# Designing a minibinder for a Sphingobium JAB domain-containing protein

A tryptophan stands out on one helix of the target, a JAB domain-containing protein from Sphingobium. Around it lie leucines, methionines and several arginines, forming a site that is part greasy and part charged. A 77-residue minibinder lays its first helix across this surface.

Target sequence: MVAGMRNPASLQLLVLDDEWRPLHRLHADHDWRRTMDALLRWDSRWLAIEQRRTGGLLPHWADIRLTRVLSKRLRPMEIGLADHVIHSGQGRFSFREAGLL

Starting binder: MRLRDMSDEELDALIEALDRDFRQYVRYSRIIEELEAEYPEQSEKFSKIDIDEFFEEFDPEEVTDEEITEWFLEKVQ

Every structure here is computed, and every verdict on binding is drawn from those models rather than from measurement. Each mutant carries substitutions in the binder and is compared with the baseline, the best design up to that point.

## The N-terminal loop and the first helix

What does L3H/R30K do to the starting design?

Prediction: The mutant scores about the same, so the baseline stays. Binder Leu3 rests against target Met36, Leu39, Leu40 and Ile79, whereas histidine reaches Leu40 and Met77. The loop apparently tolerates this rearrangement. Binder Arg30 only grazes the target, leaving little for lysine to lose.

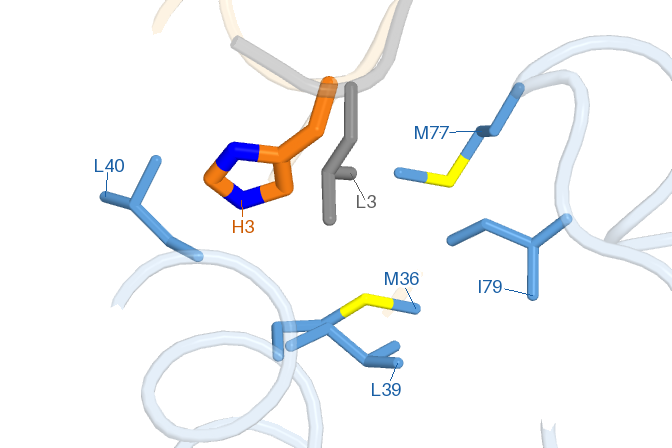
L3H is shown with the old side chain in gray, the new one in orange, and target Met36, Leu39, Leu40, Met77 and Ile79 in blue. Dashes in these pictures mark polar contacts in a single prediction; the text follows the consensus of the predictions, so the two can differ.

How does L11M/L18V compare?

Prediction: It is level in silico and is not kept. Binder Met11 meets target Met36 as leucine did. Binder Val18 loses touch with target Arg73 but still lies against Trp32. Both substitutions preserve hydrophobic character, which may be enough here.

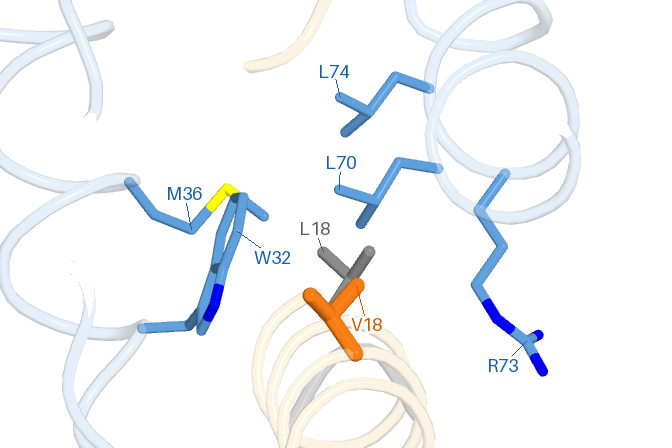
L18V is shown among target Trp32, Met36, Leu70, Arg73 and Leu74.

What follows from D12L/E33I, which replaces two acids on the first helix?

Prediction: The modelled effect is neutral, and the baseline stands. Binder Asp12 gives up its salt bridge to target Arg33, suggesting that this pair is dispensable. Binder position 33 merely brushes the target before and after.

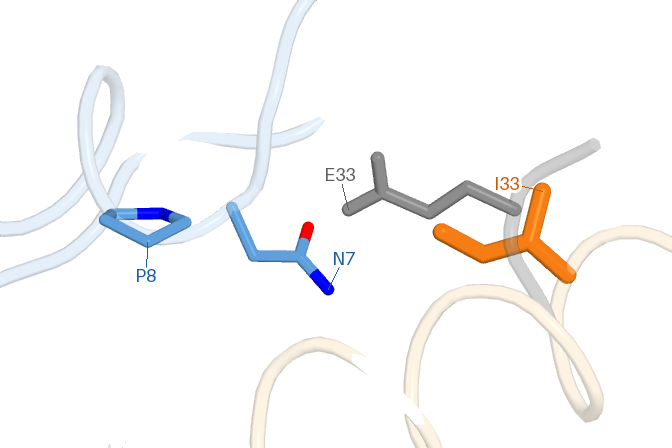
E33I is shown near target Asn7 and Pro8.

## The middle of the first helix

How does L18K fare?

Prediction: It underperforms by a wide margin in silico and is discarded. Like leucine, binder Lys18 lies against target Trp32 and Arg73, and it adds a hydrogen bond to the Arg73 backbone. However, it brings a positive charge into a greasy spot beside that arginine. Repulsion and the cost of shedding water probably outweigh the new bond.

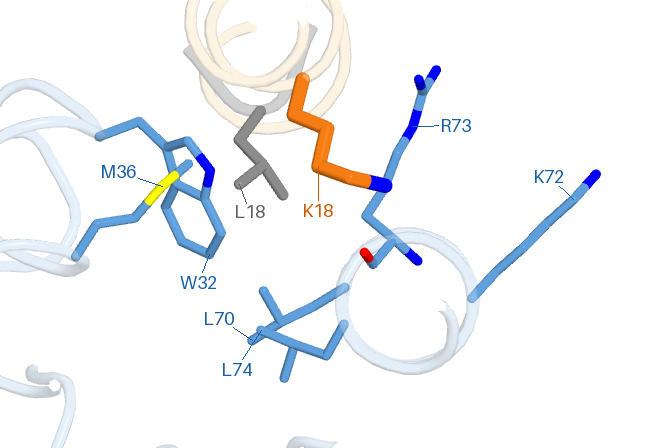
L18K is shown with target Trp32, Arg73 and their neighbours.

What is the effect of D21G?

Prediction: Computed binding hardly changes, and the baseline holds. Binder Asp21 touches target Val69 and forms a salt bridge with Arg73, while glycine only skims the surface. Water competes for such charge pairs, so this one may bring little net benefit.

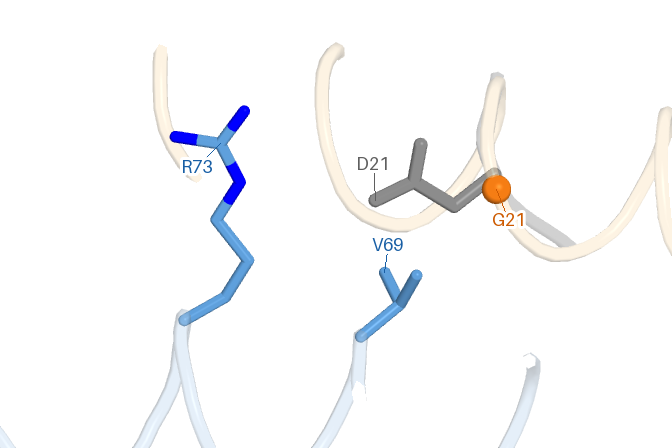
D21G is shown beside target Val69 and Arg73.

Where does F22D leave the design?

Prediction: It ties with the baseline in silico and is not adopted. Binder Phe22 sits against target Leu11, Ala28 and Leu66, and aspartate trades that packing for a hydrogen bond to Trp32. The bond may compensate, but the contacts do not fully explain why losing the ring costs so little.

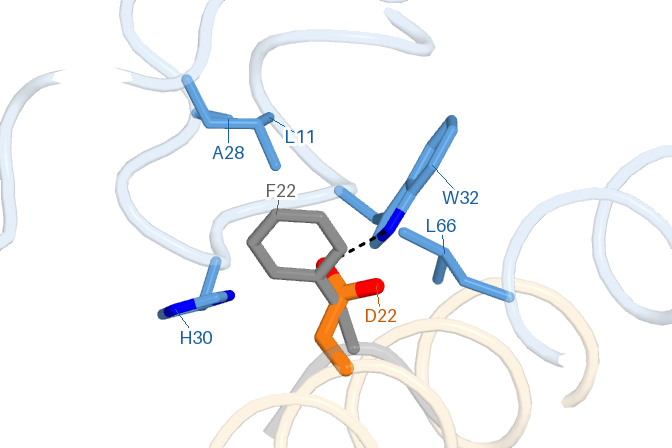
F22D is shown with target Leu11, Ala28, His30, Trp32 and Leu66.

## Around target His60 and Arg65

What happens with D52K, a charge reversal on the third helix?

Prediction: No real difference is computed, so the baseline remains. Binder Asp52 forms salt bridges with target Arg65 and Arg68, whereas lysine makes no lasting contact. The flexible side chain can presumably avoid those arginines by turning toward water.

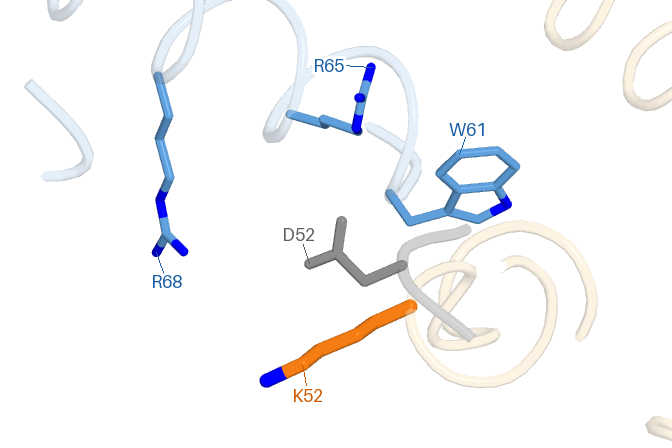
D52K is shown near target Trp61, Arg65 and Arg68.

How does the design respond to E36M, late in the first helix?

Prediction: The mutant outperforms in silico and becomes the baseline. Binder Glu36 hydrogen-bonds to target His60, while the methionine has no stable partner on the target. Binder Glu33 now bonds to that histidine instead, and binder Ile32 meets target Trp61. The benefit may come indirectly from this handover between glutamates, since the Ile32 contact also appears in neutral mutants.

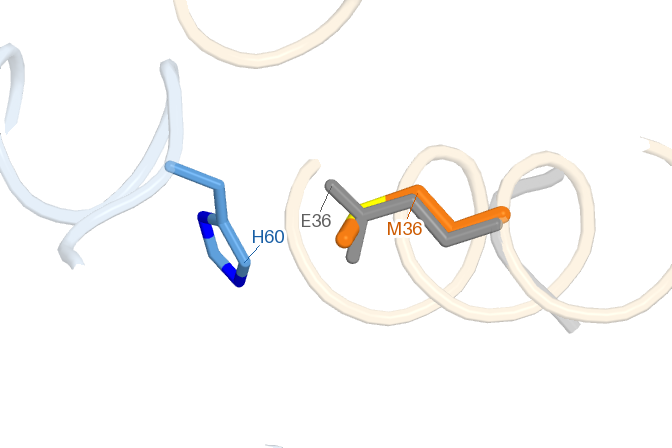
E36M is shown beside target His60, with the old binder laid onto the new pose.

## Along the first helix and its flanks

What does F22I/S43A do on this baseline?

Prediction: The predicted effect is positive, and both substitutions are carried forward. Binder Ile22 keeps target Ala28 and Trp32 and adds Asp29, but gives up the ring's contacts with His30 and several target leucines. Elsewhere, binder Leu14 gains target Arg73, and binder Leu18 gains target Leu74. Binder position 43 makes no steady contact either way, though alanine may stabilize the second helix. Neither substitution can be credited alone.

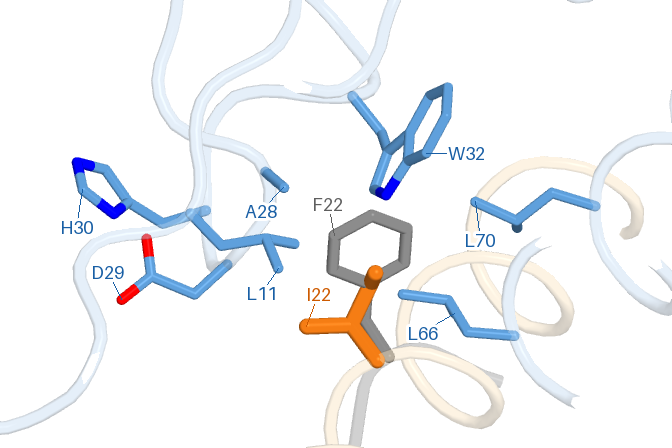
F22I is shown with target Ala28, Asp29, His30, Trp32 and nearby leucines.

What comes of I32R/F55W?

Prediction: This mutant is predicted to bind worse and is dropped. Binder Arg32 still touches target His60 but puts its charge near target Arg53, and binder Glu33 loses its polar links to both. On the third helix, binder Trp55 scarcely reaches target Arg65, which phenylalanine leaned on. Repulsion, poorer packing or both could be responsible.

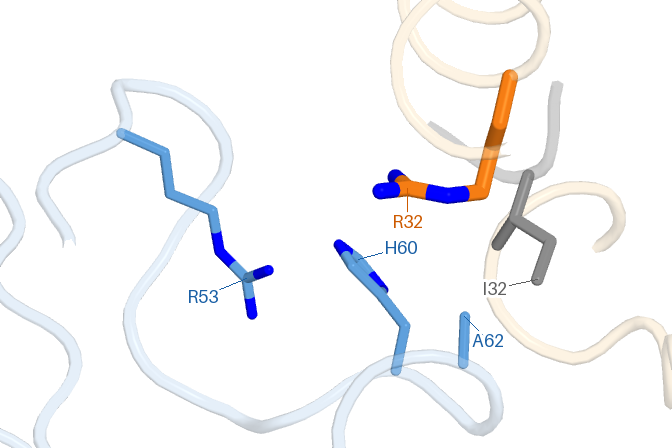
I32R is shown with target Arg53, His60 and Ala62.

How does R4Q, in the N-terminal loop, perform?

Prediction: Expected binding is essentially unchanged, as is the baseline. Binder Arg4 forms a salt bridge with target Asp43 and a hydrogen bond to the Leu40 backbone. Glutamine loses both, so they seem to contribute little.

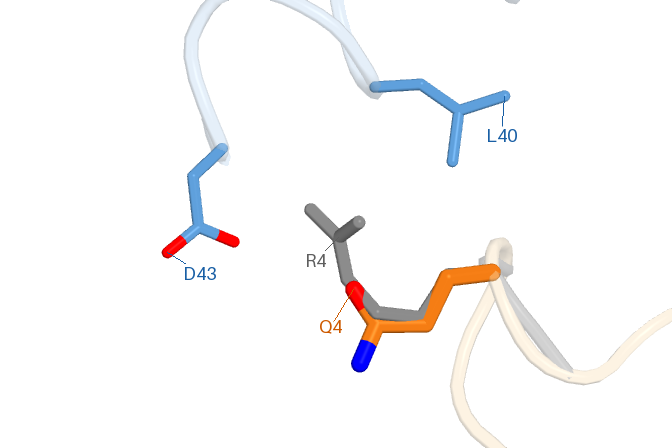
R4Q is shown next to target Leu40 and Asp43.

## Between target Trp32 and Leu66

What does L18D bring?

Prediction: The predicted effect is strongly negative, and leucine stays. Binder Asp18 gains a salt bridge to target Arg73 but no longer covers Trp32. With both charges faring badly here and valine tolerated, the likely requirement is a nonpolar side chain.

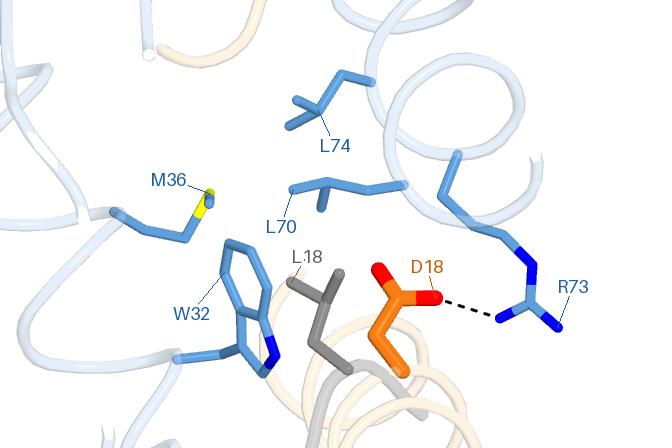
L18D is shown among target Trp32, Met36, Leu70, Arg73 and Leu74.

How does D21E/I22M rank?

Prediction: It comes out even in silico and is set aside. The longer binder Glu21 pairs with target Arg65 as well as Arg73, and binder Met22 contacts target His30, Trp32 and Leu66. Binder Leu14 and Leu18 lose their recently gained contacts, which may offset these additions.

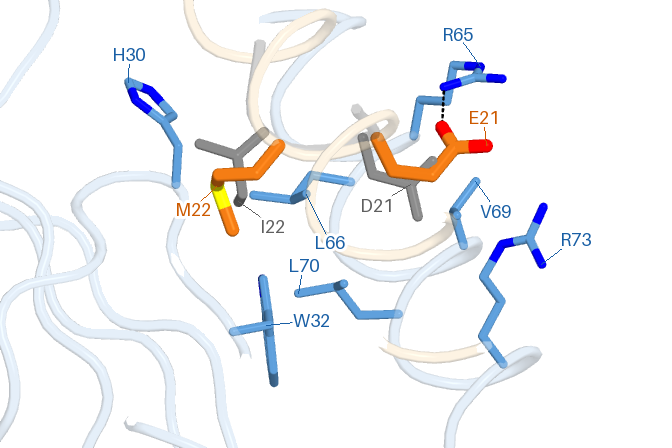
D21E/I22M is shown with target His30, Trp32, Arg65, Leu66 and Arg73.

What is the result of Y25A/I51V?

Prediction: Far worse binding is predicted, so neither substitution is kept. Binder Tyr25 nestles against target Leu11, Ala62, Asp63 and Leu66 while hydrogen-bonding to Gln51 and Asp63. Alanine retains only the Leu66 contact. At binder position 51, valine touches target Arg65 instead of Trp61. Losing the tyrosine is the likelier cause, although the pair does not isolate it.

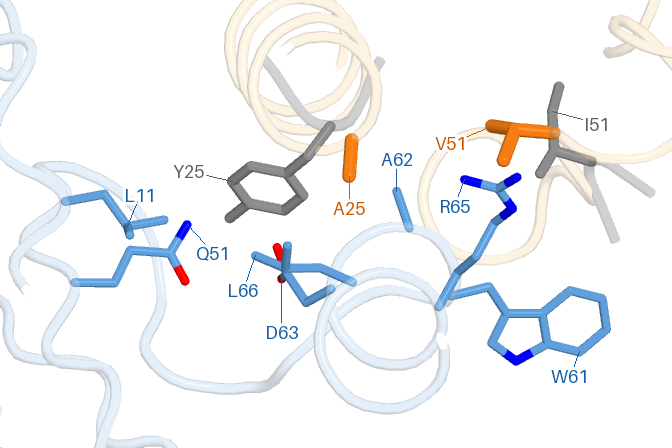
Y25A/I51V is shown with target Leu11, Gln51, Trp61, Asp63, Arg65 and Leu66.

Where does I22F/Y28I stand?

Prediction: It is predicted to bind better and takes over as the baseline. The restored binder Phe22 spans target Leu11, Leu13, Ala28, Trp32, Leu66 and Leu70, and binder Asp19 regains its hydrogen bond to the target Trp32 backbone. Binder position 28 only grazes target Ala62 with either side chain. Fuller packing may help, but an earlier mutant improved while losing this ring, so the credit cannot go to phenylalanine alone.

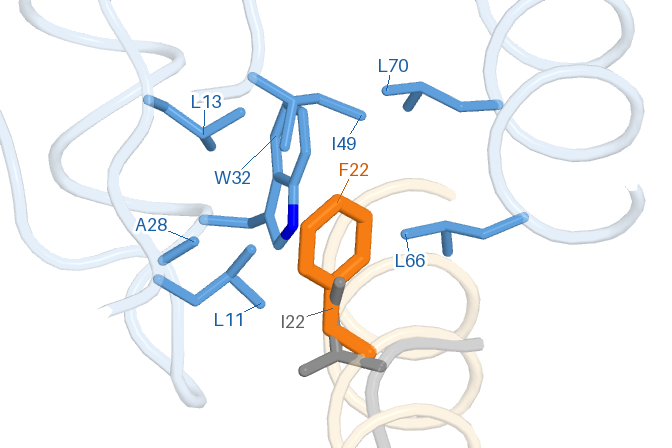
I22F is shown among target Leu11, Leu13, Ala28, Trp32, Leu66 and Leu70.

What does Y25V/S47Y do?

Prediction: It underperforms heavily in silico, and the baseline is retained. Binder Val25 touches target Ala62, Arg65 and Leu66 but cannot hydrogen-bond to Gln51 or Asp63. Binder Tyr47 bonds to the target Pro59 backbone, while serine's backbone bond to target Trp61 disappears, and the whole binder shifts. Either substitution could contribute, though a second large drop without Tyr25 points toward that residue.

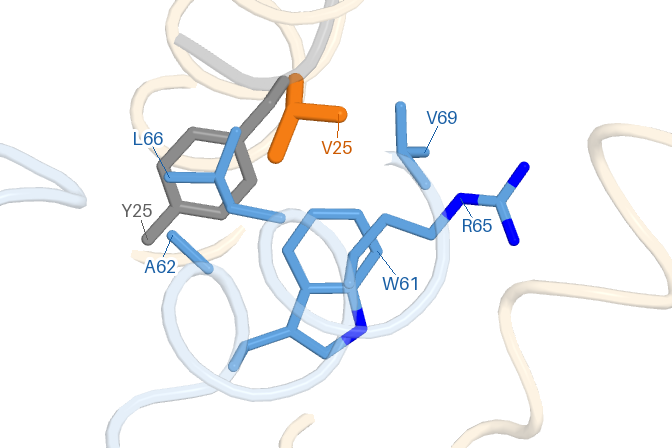
Y25V is shown with target Trp61, Ala62, Arg65, Leu66 and Val69, with the old binder laid onto the new pose.

## The whole interface

The best design is Y28I/E36M/S43A relative to the start, and it is predicted to bind far better. None of these three side chains makes a firm target contact, so any benefit from them is probably indirect.

Final binder: MRLRDMSDEELDALIEALDRDFRQYVRISRIIEELMAEYPEQAEKFSKIDIDEFFEEFDPEEVTDEEITEWFLEKVQ

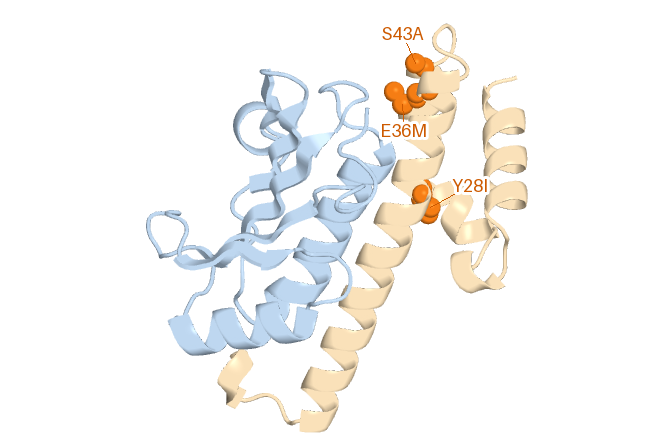
The final complex is shown with the target in pale blue, the binder in pale orange, and the side chains that differ from the start as orange spheres.

The predictions favor an interface carried by the binder's first helix. Position 18 calls for a nonpolar side chain against target Trp32. Position 25 appears to want tyrosine, whose ring packs while its hydroxyl reaches target Gln51 and Asp63. Position 22 is more permissive, though the best design uses phenylalanine to reach the target's leucines. Further along, the models favor methionine over glutamate at binder position 36, with binder Glu33 engaging target Arg53 and His60.

Salt bridges from binder positions 4, 12, 21 and 52 each seem expendable. The predictions argue against either charge at position 18 and, from paired substitutions only, against shrinking Tyr25 or combining arginine at binder position 32 with tryptophan at 55.